User: The target is a bacterial DUF4422 domain-containing protein: MDGWDIITTPLNDVRRIGGFSNLKQHWDADEHLRLNDLRHMYDILCERHPDYKTDADAVLNGRTAAFCNMFIMRKEIFFEYNEWLFPLLDGFAMTTDFSKMDMQTTRAVGHLSERLLNIFIAHK
The starting minibinder is: MKFIIKAYQLGNNKVLELTDEETGEVYAGVPIYESLAQAGIYEEVIEAGDEEVRDAIIEIFAEYQKEYLENEENVSKSPEDFLERLAEKLN

In silico complex, binder last:
Amino acid sequence: MDGWDIITTPLNDVRRIGGFSNLKQHWDADEHLRLNDLRHMYDILCERHPDYKTDADAVLNGRTAAFCNMFIMRKEIFFEYNEWLFPLLDGFAMTTDFSKMDMQTTRAVGHLSERLLNIFIAHK
Amino acid sequence: MKFIIKAYQLGNNKVLELTDEETGEVYAGVPIYESLAQAGIYEEVIEAGDEEVRDAIIEIFAEYQKEYLENEENVSKSPEDFLERLAEKLN
Repeated sequence: MDGWDIITTPLNDVRRIGGFSNLKQHWDADEHLRLNDLRHMYDILCERHPDYKTDADAVLNGRTAAFCNMFIMRKEIFFEYNEWLFPLLDGFAMTTDFSKMDMQTTRAVGHLSERLLNIFIAHK
Repeated sequence: MKFIIKAYQLGNNKVLELTDEETGEVYAGVPIYESLAQAGIYEEVIEAGDEEVRDAIIEIFAEYQKEYLENEENVSKSPEDFLERLAEKLN
């Protein structure tokens, strides 16, 4: 058990999946996702956790990500992740107008969580 | 060596917990939407080596990701499905 802190899904290269240059372009190409939601979450993350900015930039401008939001972590890291993650998602939810949105908005939160996992792992 | 696997609900999240019985190390994740534990705590014991369990989990998550990338609705997996895959990998 020494040596594994976090297990998640394998990294996928968005260039191989669909010819995308980076994760931002991959996000923007999905007809059900809004680029402004990604930018909004990025702004919240950088405001609340300025030390994550470099990792967020590296991941979002990079070509690889672990998709599917499947992970197992040492329990201490799991609690740290949840204490970091949920205030960010709550901040996004409180500052986003859901009155004009449908089921696609719920999917956006899941997709944001997926990118935030990658950023959290990159920071560690 | 033995691992104790538990599945339970924590708020709105389903949590999978693995305890390495020999070291006492505890691992937790959020892979599951369907749960035996609508009725309570689910527990299973698996005899396998650390590396074998780790490698099996890696393979299972790769399978889940492949299915998810084909159709995002394929993300809904149960503790039973995870354990069935784990048993198959450790066979």

Expert: All structures and binding outcomes here are predictions from modeled interfaces, not measurements.

User: What does p.Leu18Gly/p.Tyr68Glu do to the binder?

Expert: Computed binding drops sharply, and no reliable complex emerges. In the parent sequence, strand residue Leu18 rests against target Ile72, and helix residue Tyr68 against target Phe67 and Cys68. Both mutations remove nonpolar surface, so either could be responsible.

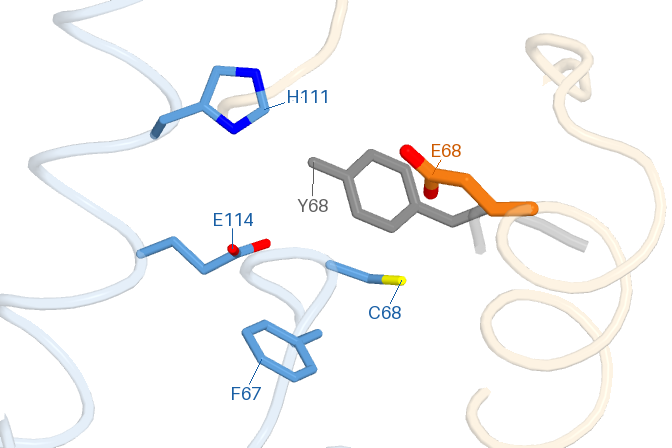
Binder p.Tyr68Glu near target Phe67, Cys68 and Glu114, with old side chain gray, new orange and target residues blue. Each close-up shows one of several predicted models, with close polar atoms joined by dashes; the discussion ignores those that don't recur across predictions.

User: And p.Asp20Glu/p.Tyr68Asn?

Expert: It scores below the parent sequence. Binder position 20 has no lasting target contact either way. Small, polar Asn68 only grazes the target, and binder Gln65 and Leu69 lose hold of target Phe67, suggesting that the ring helps seat this helix.

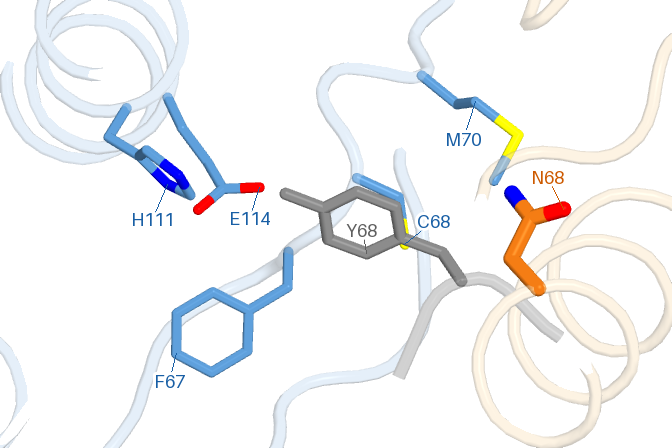
Binder p.Tyr68Asn near target Phe67, Cys68 and Met70.

User: What about p.Gly29Glu/p.Glu72Ala?

Expert: The calculation strongly disfavors it and finds no dependable pose. Binder Glu72 lies near the like-charged target Asp30, but any relief from removing it goes unrewarded. Binder Gly29 skims target Phe71, Ile72 and Phe78, a hydrophobic patch that may tolerate glutamate poorly.

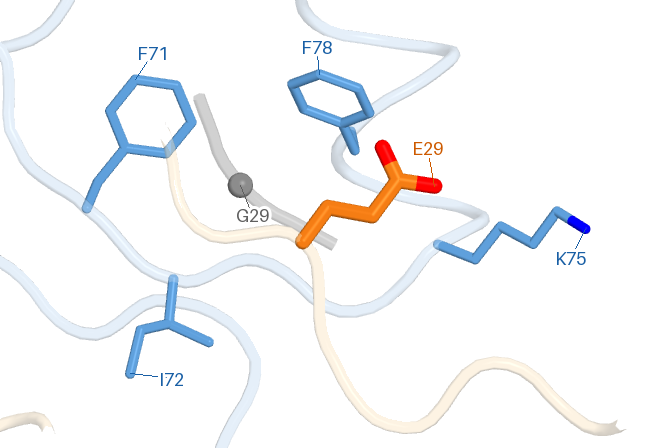
Binder p.Gly29Glu near target Phe71, Ile72 and Phe78.

User: How does p.Glu17Pro/p.Tyr27Phe fare?

Expert: It scores far below the parent sequence, with its placement uncertain. Proline removes binder Glu17's salt bridge to target Lys75 and may distort the strand. Binder Tyr27, which lies against target Trp4, Met73 and Arg74, loses only its hydroxyl.

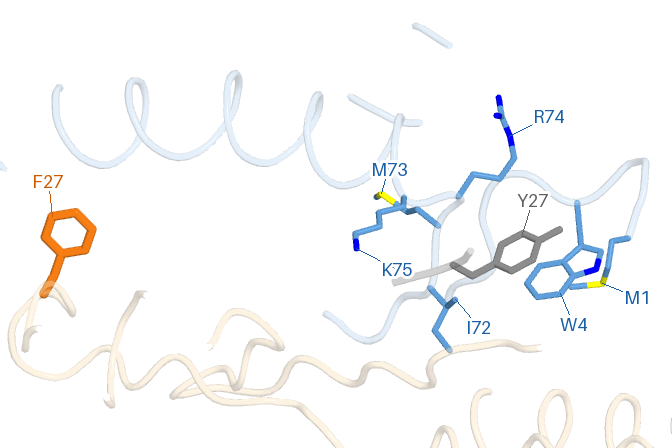
Binder p.Tyr27Phe, overlaid on the parent pose, near target Trp4, Met73 and Arg74.

User: And p.Tyr27Phe/p.Gly29Thr/p.Phe61Leu?

Expert: Computed binding goes down. Binder Phe27 loses target Met73 and Arg74, while Thr29 makes only glancing contact. In the helix, Leu61 keeps target Ile7, Thr8, Thr9 and Met70 but misses Phe71 and Ile72, probably lacking the ring's reach. Binder Val30 also loses its backbone hydrogen bond to target Phe71.

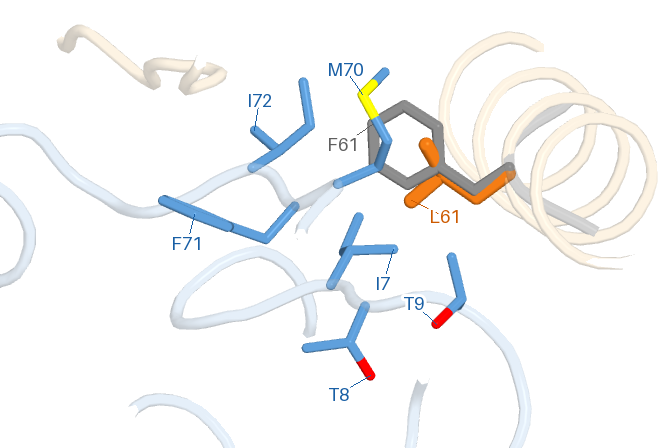
Binder p.Phe61Leu near target Ile7, Met70, Phe71 and Ile72.

User: What happens with p.Ala28Phe/p.Asp50Lys?

Expert: The calculation favors it, making it the new parent sequence. Binder strand residue 28 keeps its backbone bond to target Met73, and its ring extends contact from target Phe78 to Lys75 and Phe79. Binder Lys50, Phe3 and Val53 now meet target Trp4. The added packing plausibly outweighs losing binder Glu17's salt bridge, though neither mutation is isolated.

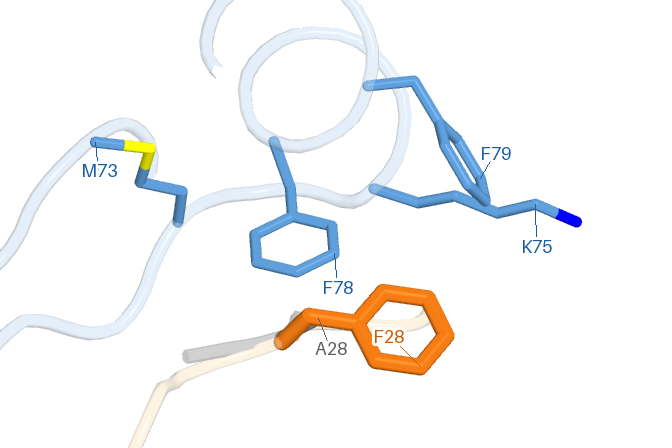
Binder p.Ala28Phe near target Lys75, Phe78 and Phe79.

User: And p.Ala62Leu/p.Tyr68Phe?

Expert: Computed binding falls steeply. Binder Leu62 touches target Pro10, as alanine does. In this parent sequence, Tyr68 hydrogen-bonds to target Glu114; phenylalanine cannot, and also loses target Phe67. Binder Gln65 lets go of target Thr9. The missing hydroxyl or the added bulk could be to blame.

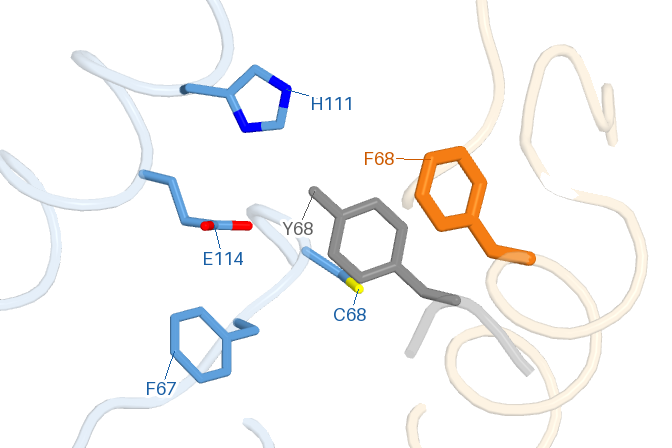
Binder p.Tyr68Phe near target Phe67, Cys68 and Glu114.

User: What about p.Asn13Gln/p.Arg54His?

Expert: It scores above the parent sequence and replaces it. Binder Asn13 has no persistent contact by now, whereas the longer Gln13 hydrogen-bonds to target Asn82 and touches Phe86. Binder His54 retains arginine's contacts with target Gly3 and Trp4 and adds Ile7. Binder Glu72 also gains a salt bridge to target Arg107.

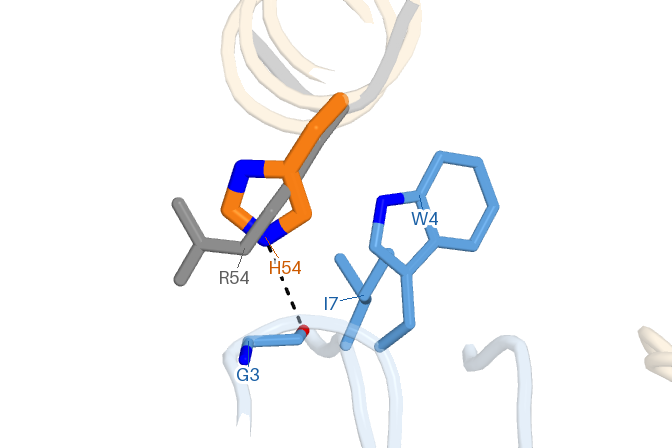
Binder p.Arg54His near target Gly3, Trp4 and Ile7.

User: How does p.Gln65Met/p.Tyr68Ile do?

Expert: It is disfavored by the calculation. Binder Gln65 hydrogen-bonds to target Thr9 and the backbones of Pro10 and Phe67; methionine fits nearby without those bonds. Binder Ile68 keeps target Cys68 but loses Phe67 and Glu114. Nonpolar bulk seems a poor substitute for these polar links.

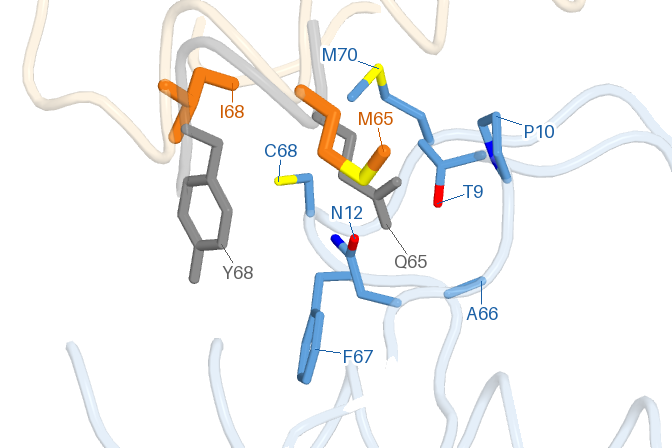
Binder p.Gln65Met/p.Tyr68Ile near target Thr9, Pro10, Phe67 and Cys68.

User: And p.Val53Glu/p.Phe82Ile?

Expert: Computed binding plunges, leaving no trustworthy pose. Binder Val53 sits against target Trp4, where a carboxylate may be unwelcome. Binder Phe82, in the second helix, only brushes target Ile72, so replacing it might instead disturb the binder's own fold.

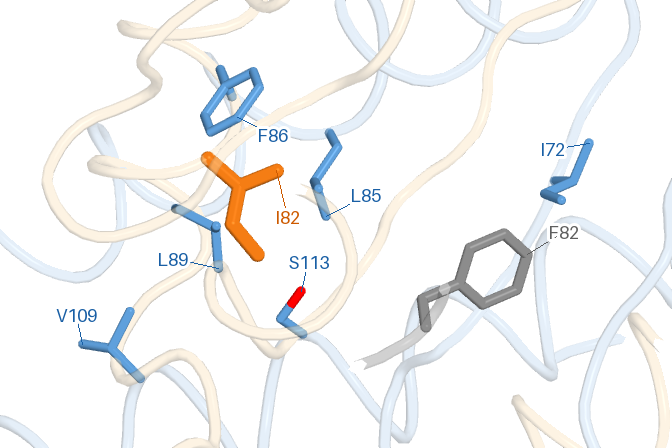
Binder p.Phe82Ile, overlaid on the parent pose, with target Ile72, Leu85 and Phe86.

User: What does p.Lys14Arg/p.Lys50Asp/p.His54Arg do?

Expert: It scores below the parent sequence. Binder position 14 stays out of steady contact. Asp50 hardly reaches target Trp4, and binder Phe3 loses it, while Arg54 gives up target Ile7 and the bond to Gly3. These two reversions appear to loosen the packing around the tryptophan.

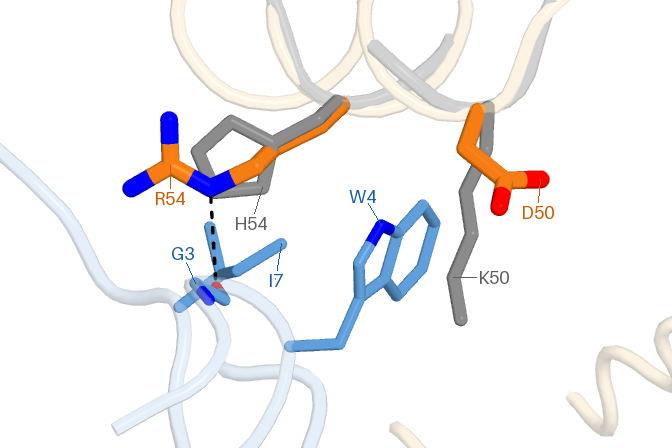
Binder p.Lys50Asp/p.His54Arg near target Gly3, Trp4 and Ile7.

User: And p.Lys14Arg/p.Val26Gln?

Expert: Computed binding is essentially unchanged, so the parent sequence stays. Binder Gln26 keeps valine's packing and backbone bond with target Lys75, though Val30's bond to target Phe71 lapses. Binder Arg14 again lacks a steady partner, pointing to positions 50 and 54 for the previous decline.

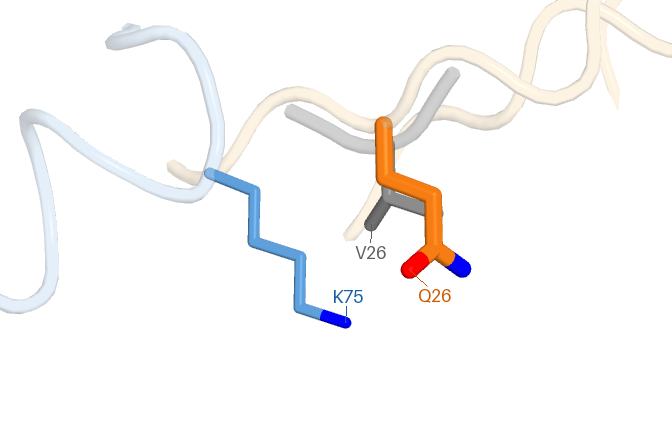
Binder p.Val26Gln beside target Lys75.

User: What about p.Phe28Ala/p.Pro31Tyr/p.Ile32Leu?

Expert: The calculation disfavors it heavily. Binder Ala28 loses target Lys75 and Phe79, although Glu17's salt bridge returns. In the binder's loop, Tyr31 only skims target Asn69 and Met70, where proline nestles, and Leu32 remains peripheral. The result fits a role for Phe28, but losing proline's rigidity may also matter.

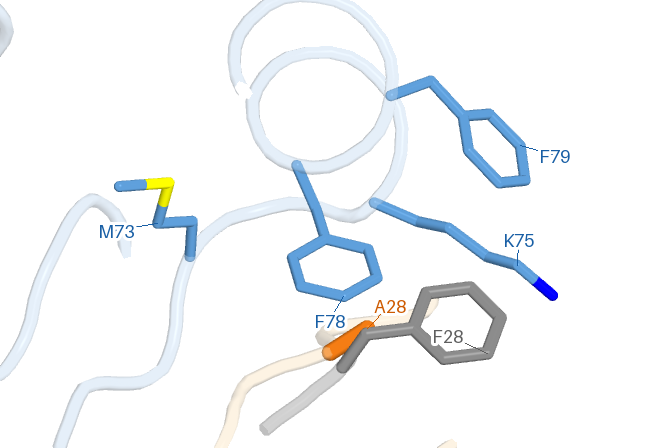
Binder p.Phe28Ala near target Lys75, Phe78 and Phe79.

User: And p.Val30Met/p.Pro31Tyr/p.Gln65Leu?

Expert: It scores well below the parent sequence, and the binder shifts position. Binder Met30 loses target Phe78, and Tyr31 loses target Asn69. Leu65 cannot form glutamine's hydrogen bonds and ends up against target Trp4 and Ile72, suggesting that those bonds help position the helix.

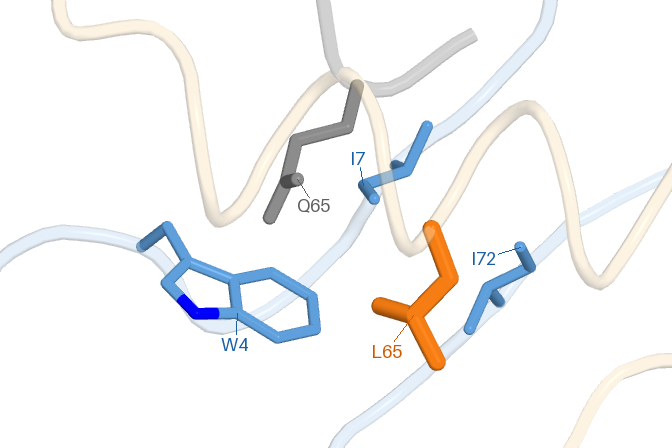
Binder p.Gln65Leu, with the old binder overlaid on the new pose, near target Trp4, Ile7 and Ile72.

User: How does p.Val26Gln/p.Val45Thr fare?

Expert: It scores about level with the parent sequence, which is kept. Binder strand position 45 has no stable target contact, and Gln26 again preserves the pairing with target Lys75. A backbone bond plausibly works with either side chain.

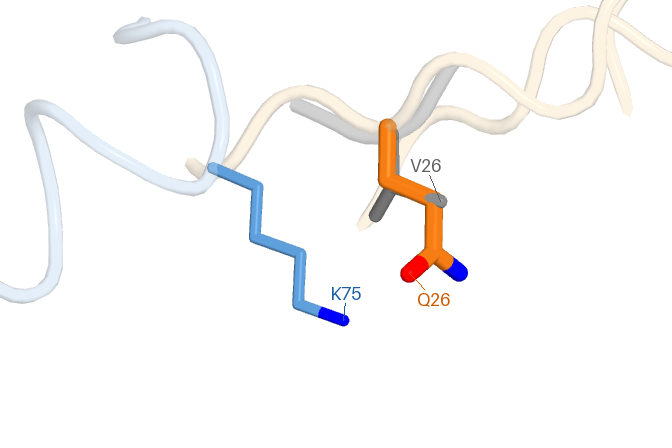
Binder p.Val26Gln next to target Lys75.

User: And p.Asp20Glu/p.Val26Gln/p.Ile32Leu?

Expert: Computed binding goes up, and all three mutations are kept. Binder Glu20 has no lasting contact, Gln26 holds target Lys75 as before, and Leu32 only grazes target Met70. Binder Glu25 newly meets target Arg74, while Glu72 loses a hydrogen bond to target His111. These contacts do not clearly explain the gain.

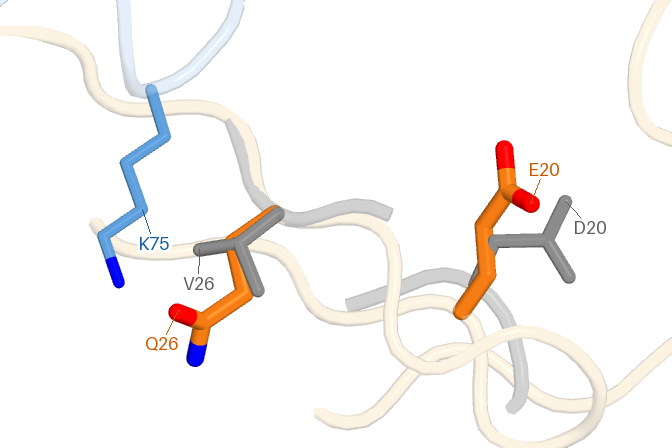
Binder p.Asp20Glu/p.Val26Gln with target Lys75.

User: Which design is best overall?

Expert: That mutant, which has a confidently modeled interface and scores far above the start. It carries p.Asn13Gln/p.Asp20Glu/p.Val26Gln/p.Ala28Phe/p.Ile32Leu/p.Asp50Lys/p.Arg54His.

Its sequence is: MKFIIKAYQLGNQKVLELTEEETGEQYFGVPLYESLAQAGIYEEVIEAGKEEVHDAIIEIFAEYQKEYLENEENVSKSPEDFLERLAEKLN

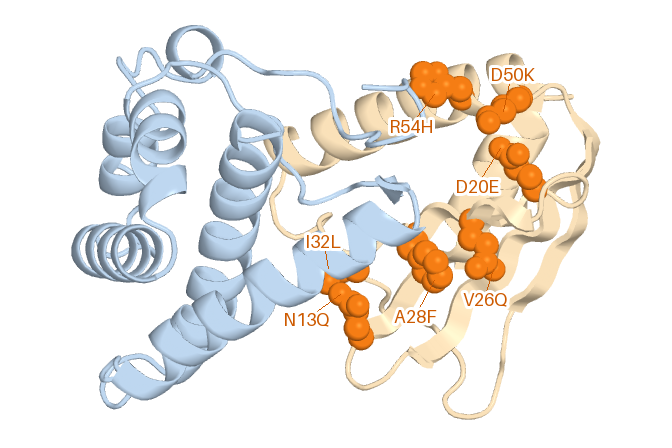
The final complex, with target pale blue, binder pale orange and side chains that differ from the start as orange spheres.

User: What does this target want from a binder?

Expert: The predictions favor a strand and a helix gripping together, although no mutation is tested alone. The binder's strand pairs through backbone at 26 and 28 with target Lys75 and Met73. Position 26 accepts valine or glutamine, while an aromatic ring at 28 covers target Phe78 and Phe79. Nearby, binder Gln13 reaches target Asn82.

Target Trp4 suits enclosure by binder Phe3, Tyr27, Lys50, Val53 and His54. Further along the helix, the predictions favor a broad ring at 61 spanning target Ile7 to Ile72, glutamine at 65 bonding to target Thr9, Pro10 and Phe67, and tyrosine at 68 both covering target Phe67 and bonding to Glu114.

Disfavored mutants suggest avoiding acidic side chains against hydrophobic patches, proline or glycine at binder strand positions 17 and 18, nonpolar replacements for Gln65, and the loss of Pro31 or Tyr68.